Mutating a minibinder against a putative quinol monooxygenase from Bacillus subtilis

The binder covered a patch of the target, a putative quinol monooxygenase from Bacillus subtilis, where two helical stretches lay beside a loop and a strand. This surface mixed hydrophobic side chains, phenylalanine among them, with serines, asparagines and charged residues. The binder was a 90-residue helical miniprotein.

Target sequence: MIVLNVFIDVKPDKEEDFLESINKLITKSRLEKGNISYNMFKQTDEEYQYVTIEYWEDEHALELHNSSVHFNKFSATINDFLVKPMAFKKYLD

Starting binder sequence: MRGPSYSWPELLSELHAKGADRVSPEELRRLLEAVARSNARMLLEDPEEAMRYARLYLRSAFGGDAERVERAMRLAREVAAEVREELRRR

Folding the sequences together gives this model.
Amino acid sequence: MIVLNVFIDVKPDKEEDFLESINKLITKSRLEKGNISYNMFKQTDEEYQYVTIEYWEDEHALELHNSSVHFNKFSATINDFLVKPMAFKKYLD
Amino acid sequence: MRGPSYSWPELLSELHAKGADRVSPEELRRLLEAVARSNARMLLEDPEEAMRYARLYLRSAFGGDAERVERAMRLAREVAAEVREELRRR
């Protein structure tokens, strides 16, 4: 089982566009067989900051996710909405 | 056993953390190879689409430096072709 935390810093004037894009990604990612769960949370005391908490069955599940159309459509275009590239923490269990 | 996955956004995060100016061509090639192997399904099924996404990612990494983006794209195409050929031989 793999836990992935993705830390996201959104440009203030791009938050609506970001939310529209990531919600499509989340919806499609939850349909992947290897996805255990996929949730996004907003920082309570800092605006425009989000974290995803993702549970994946194994590295193969992540490889299939990383090569999916929905992942690449989101990830290849999302940086225009972000202050900086997304930051990743991956934990193996 | 399976090796670790490595995504385009992870590559972008690493380039940002190190500073894009400090990444040697040899290191960039290694990172591009790791991404290509982790993106094997798209690379095998639709290599043109894979390269279209690679360009978008590399533009994000190198910003307004079009010459640097084109050099990185040439390396990405070379790496992708080598990885794709290796995967098809299996």

Every structure and binding effect described here was computed by a prediction model, not measured.

At the start, a binder loop carrying Ser5 and Ser7 met the target's Glu59, Asn66, Phe71 and Lys90. The binder's first helix lay across the target's Phe71, Met86 and Phe88, its second reached Ser67 and Asn72, and its third followed the target helix from Asn72 to Asn79. Each step made one mutation in the best design so far, called the reference, and was compared with it.

Step 1. S38Q probably left the binder holding the target far less tightly, according to the prediction. Ser38, in the binder's second helix, had only grazed the target's Glu63, Asn66 and Ser67. With glutamine there, the binder could not be placed reliably, so there were no new contacts to read. One inference is that the site had room for only a small side chain. Ser38 was kept.

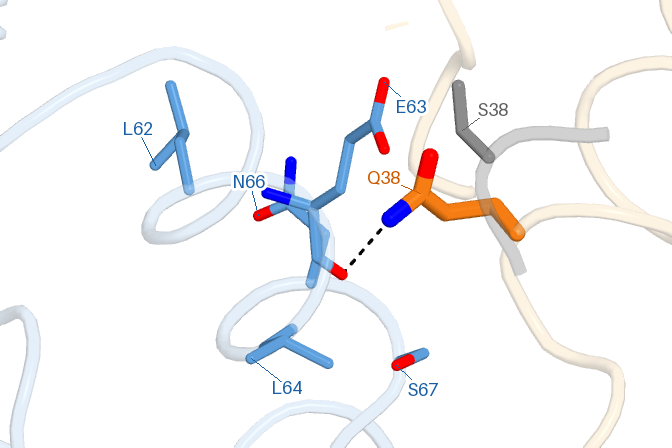
S38Q is shown with the old side chain in gray, the new one in orange and target residues, including Glu63, Asn66 and Ser67, in blue. Here and below, any dashes link polar atoms that lie close in one sampled model; only those that persist from model to model count as bonds in the text.

Step 2. P9T rendered the binder much less potent in predicted binding. Pro9, in the first helix, had nestled against the target's Phe71, Ser75, Met86 and Phe88, and the threonine variant gave no trustworthy complex. Proline's compact, nonpolar ring plausibly suited this mostly hydrophobic cluster, whereas threonine brought a hydroxyl and removed the ring's restraint on the backbone. The mutation was dropped.

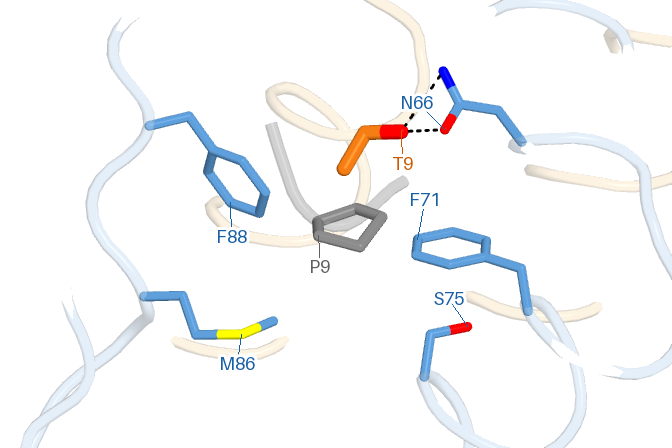
P9T is shown among the target's Phe71, Ser75, Met86 and Phe88.

Step 3. On making L12F, computed binding went down sharply. Leu12, in the first helix, had made only glancing contact with the target's Asn79 and Pro85, and the variant's position on the target was uncertain. Such light contacts did not explain so large a loss, although a rigid ring may have crowded the interface or the binder's own helices. The reference stood.

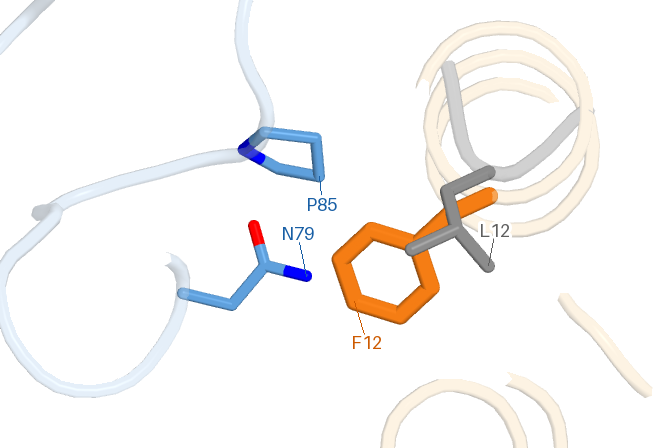
L12F is shown beside the target's Asn79 and Pro85.

Step 4. With S5D, the modelled binder appeared to bind far less tightly. Ser5, in the binder's loop, had hydrogen bonded to the target's Glu59 and Lys90 through both backbone and side chain. Aspartate lost these bonds and merely brushed Lys90. A nearby lysine might seem to invite an acid, but Glu59 could repel it, and a carboxylate cannot donate a hydrogen bond as a hydroxyl does. Ser5 stayed.

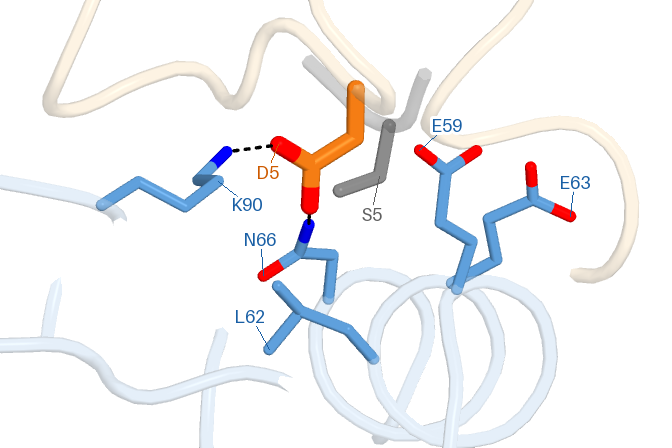
S5D is shown with the target's Glu59, Glu63 and Lys90.

Step 5. L56F was expected to weaken the complex greatly. Leu56, in the third helix, had rested on the target's Ala76, and no dependable arrangement emerged with phenylalanine. Alanine's small side chain lets a neighbouring helix approach closely, so there may have been too little space for an aromatic ring. The mutation was discarded.

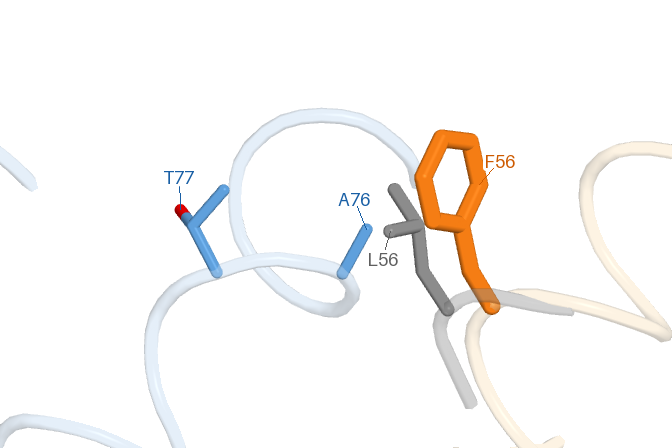
L56F is shown next to the target's Ala76 and Thr77.

Step 6. M42L was likely a setback for predicted binding. Met42, in the second helix, had lain against the target's Ser67 and Asn72, while leucine reached only Ser67. The binder's Tyr57 gained a hydrogen bond to the target's Ser75, which evidently did not compensate. The shorter, branched side chain seemed unable to span the same surface, and Met42 was retained.

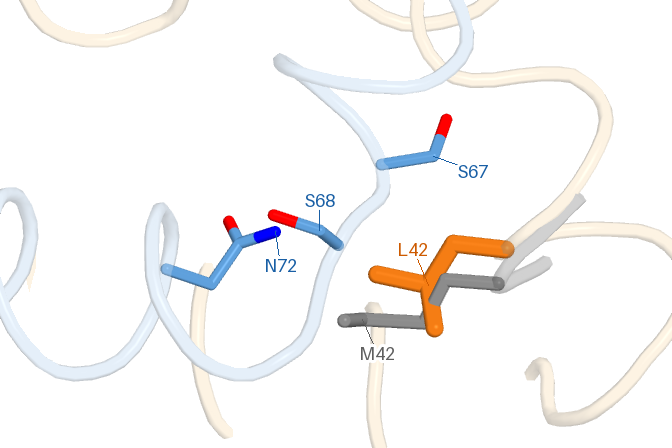
M42L is shown with the target's Ser67, Ser68 and Asn72.

Step 7. S5K probably left the binder less tightly bound in the model. Lysine gave up serine's hydrogen bonds to the target's Glu59 and Lys90 and instead lay against Glu63, forming a salt bridge. The binder's Ser38 also gained a hydrogen bond to the target's Asn66. These gains may explain why lysine cost less than aspartate, but the serine reference remained ahead and was kept.

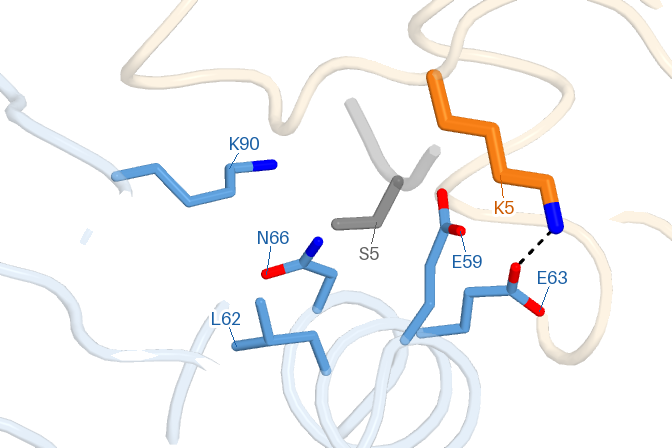
S5K is shown near the target's Glu59, Glu63, Asn66 and Lys90.

Step 8. M42F was predicted to render the binder less potent at binding the target. Phenylalanine preserved methionine's contacts with the target's Ser67 and Asn72, and the binder's Tyr57 again gained a hydrogen bond to the target's Ser75. The contacts therefore did not explain the decline. Perhaps a flat ring followed this surface less well than a flexible chain. The reference was unchanged.

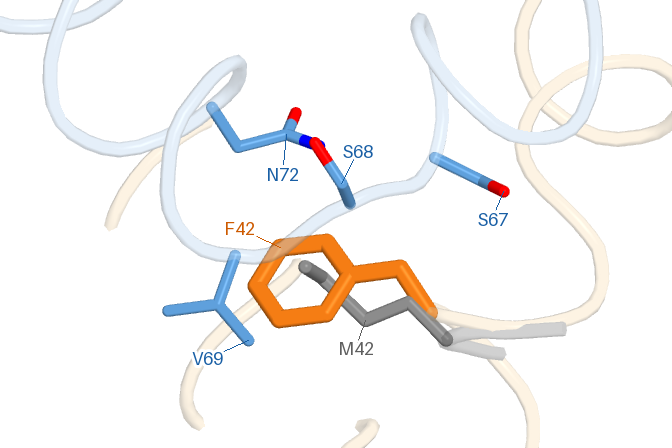
M42F is shown alongside the target's Ser67, Val69 and Asn72.

Step 9. For Y57F, predicted binding fell steeply. Tyr57, in the third helix, had sat against the target's Ser75 and Ala76 while hydrogen bonding to Asn72. Phenylalanine kept the packing but, lacking the hydroxyl, lost the bond. Nearby, the target's Ser67 lost contact with the binder's Met42 and gained a hydrogen bond to the backbone of the binder's Ser38. The tyrosine hydroxyl thus seemed to be an important anchor, and Tyr57 stayed.

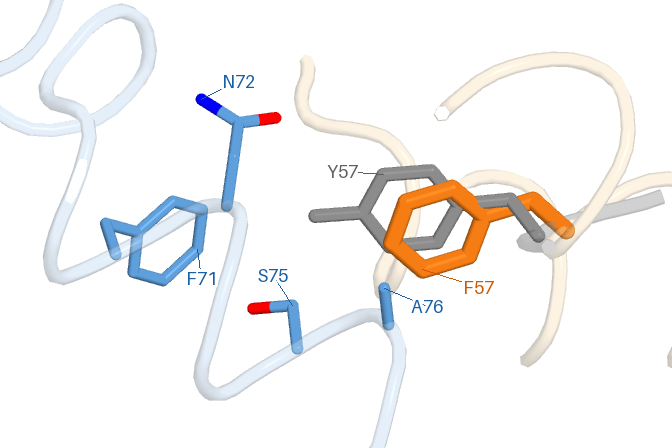
Y57F is shown with the target's Phe71, Asn72, Ser75 and Ala76.

Step 10. With E10M, the binder appeared to bind more tightly in the prediction. Glu10, in the first helix, had touched the target's Phe88 and formed a salt bridge with Lys90. Methionine kept only the Phe88 contact. The binder's Ser5 also met the target's Leu62 and exchanged a backbone hydrogen bond to Lys90 for one to Asn66. A nonpolar chain plausibly suited the aromatic ring better, and exposed salt bridges often contribute little, though the altered loop contacts may also have helped. This variant became the reference.

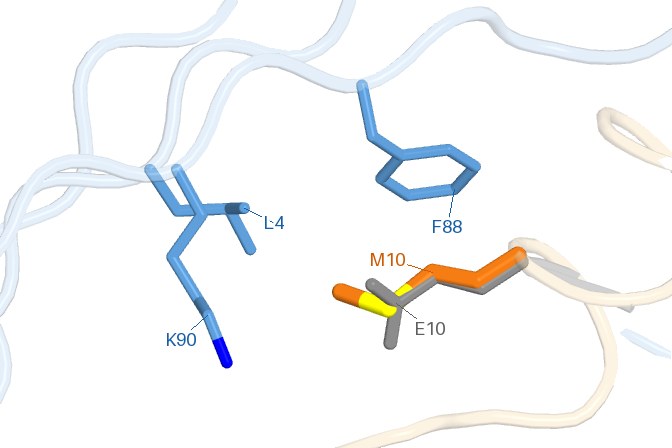
E10M is shown beside the target's Leu4, Phe88 and Lys90.

Step 11. M42V was expected to weaken the complex severely. Valine only skimmed the target's Ser67 and Asn72, where methionine had made full contact. The binder's Asn39 lost a hydrogen bond to Ser67, and its Ser5 and Ser7 lost interactions with the target's Asn66. New contacts from the binder's Ser5, Leu12 and Tyr57 did not make up the difference. Valine, which is also a poorer helix former, was presumably too short, and it was not adopted.

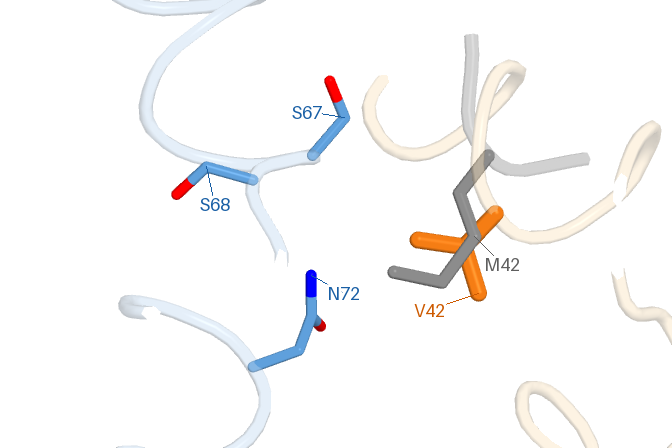
M42V is shown near the target's Ser67, Ser68 and Asn72.

Step 12. H16W was likely a wash for computed binding. His16, in the first helix, had leaned on the target's Lys84 and Pro85 in the reference, and tryptophan did the same. This target loop seemed to accept a larger aromatic ring without rewarding the extra surface. His16 remained in place.

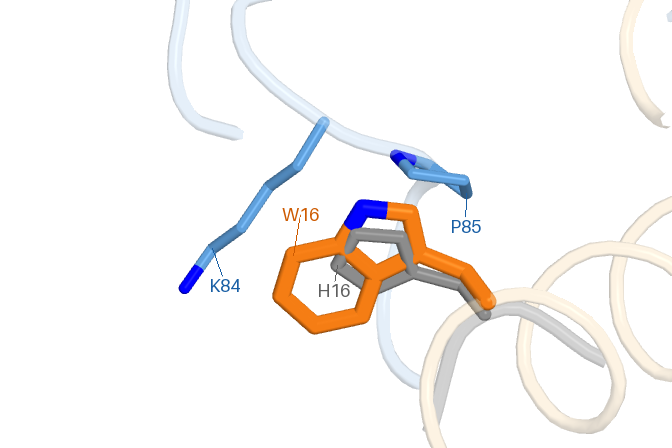
H16W is shown with the target's Lys84 and Pro85.

Step 13. Y53E probably left the binder with far lower predicted affinity. Tyr53, in the third helix, had covered the target's Asn72, Lys73 and Ala76, and the glutamate variant could not be positioned with any certainty. Although glutamate might in principle pair with Lys73, the result suggested that the site favored a broad ring, which can lie along the hydrocarbon part of a lysine. The mutation was dropped.

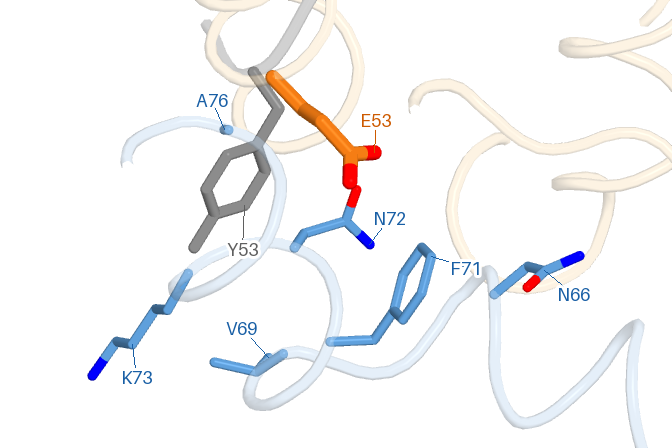
Y53E is shown laid onto the earlier design's pose, with the target's Asn72, Lys73 and Ala76.

Step 14. H16L rendered the binder far less potent in modelled binding. Histidine had contacted the target's Lys84 and Pro85, whereas leucine yielded no credible complex. Since tryptophan had been tolerated, a flat aromatic face may have mattered more here than hydrophobicity, as such rings often stack well against proline. The reference kept His16.

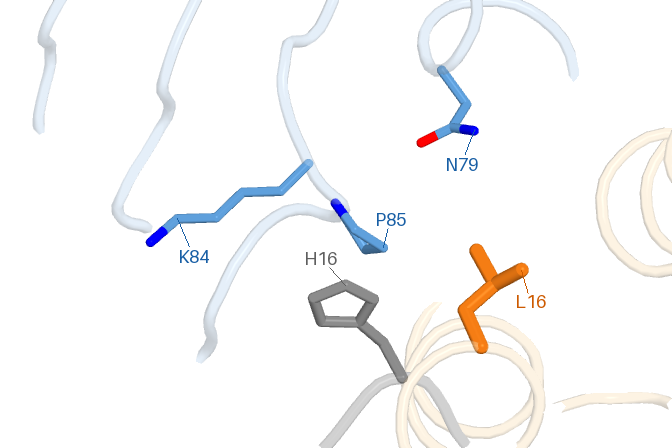
H16L is shown beside the target's Asn79, Lys84 and Pro85.

Step 15. When L56F was tried on the reference carrying Met10, predicted binding dropped heavily. Leu56 had still rested against the target's Ala76, and phenylalanine again left the binding arrangement unresolved. The gain in the binder's first helix did not rescue this mutation, consistent with a local problem of fit around the third. Leu56 was retained.

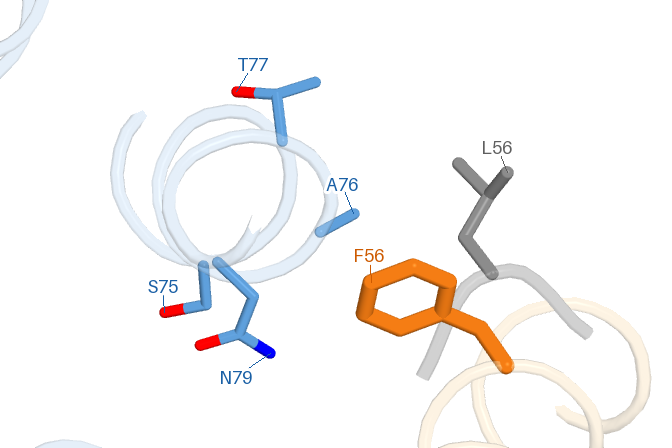
L56F is shown with the target's Ser75, Ala76, Thr77 and Asn79.

Step 16. With S5P, the binder appeared to bind less tightly in the computed complex. Serine had hydrogen bonded to the target's Glu59, Lys90 and Asn66 and touched Leu62. Proline lay against Glu59, Leu62 and Glu63, bonding only through its backbone to Lys90. The binder's Pro4 moved from the target's Glu59 to Lys90 and Leu92, and the binder's Met10 also reached Lys90. Proline has neither a hydroxyl nor a backbone amide hydrogen, and added packing apparently could not replace them. Ser5 stayed.

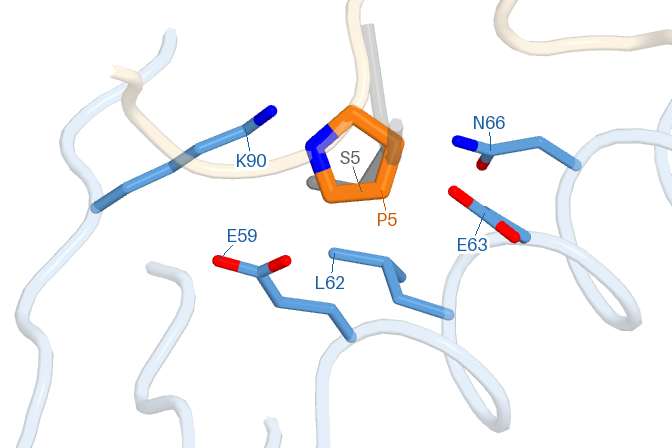
S5P is shown among the target's Glu59, Leu62, Glu63, Asn66 and Lys90.

Step 17. Y53F was likely an improvement in predicted binding. Phenylalanine kept tyrosine's contacts with the target's Asn72 and Lys73 but not with Ala76. The binder's Met42 gained contact with the target's Val69, and the binder's Asn39 now rested against Ser67 instead of hydrogen bonding to it. Read alongside Y53E, this suggested that the ring was the useful part, and that removing the hydroxyl let its neighbours settle better. The mutation was carried forward.

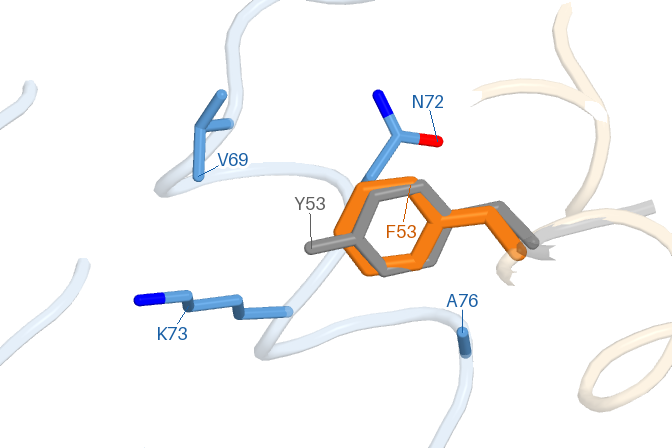
Y53F is shown with the target's Val69, Asn72, Lys73 and Ala76.

The best design overall was E10M/Y53F. It was predicted to bind far better than the starting design, and its interface was modelled with confidence.

Final binder sequence: MRGPSYSWPMLLSELHAKGADRVSPEELRRLLEAVARSNARMLLEDPEEAMRFARLYLRSAFGGDAERVERAMRLAREVAAEVREELRRR

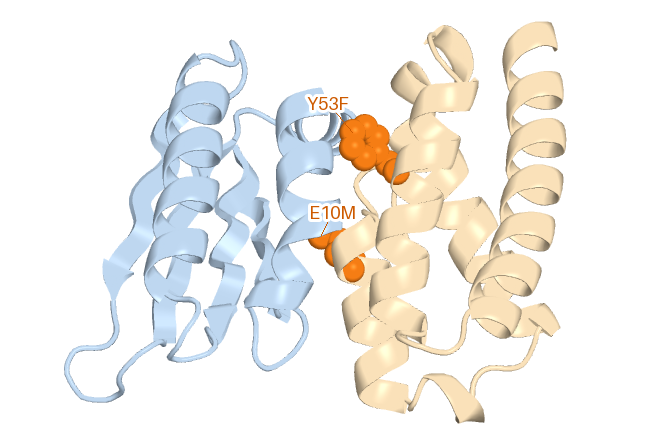
The whole final complex is shown with the target in pale blue, the binder in pale orange and the E10M/Y53F side chains as orange spheres.

Against this target, the predictions favored well-fitted nonpolar side chains together with a few specific hydrogen bonds. In the binder's first helix, that meant proline at position 9 against the target's Phe71, Met86 and Phe88, methionine rather than glutamate at position 10, and an aromatic ring at position 16 beside the target's Pro85. Along the target's helices, they favored a long, flexible methionine at binder position 42, phenylalanine at 53 and leucine at 56. Hydroxyls were preferred where they had partners: the binder's Ser5 with the target's Glu59 and Lys90, and the binder's Tyr57 with the target's Asn72. The binder's Ser7, Ser13, Asn39 and Ser60 also lined the interface but were not varied.

The predictions disfavored added bulk at binder positions 12, 38 and 56, a charge or proline at 5, branched or aromatic replacements at 42, loss of the ring at 9, 16 or 53, and loss of the hydroxyl at 57.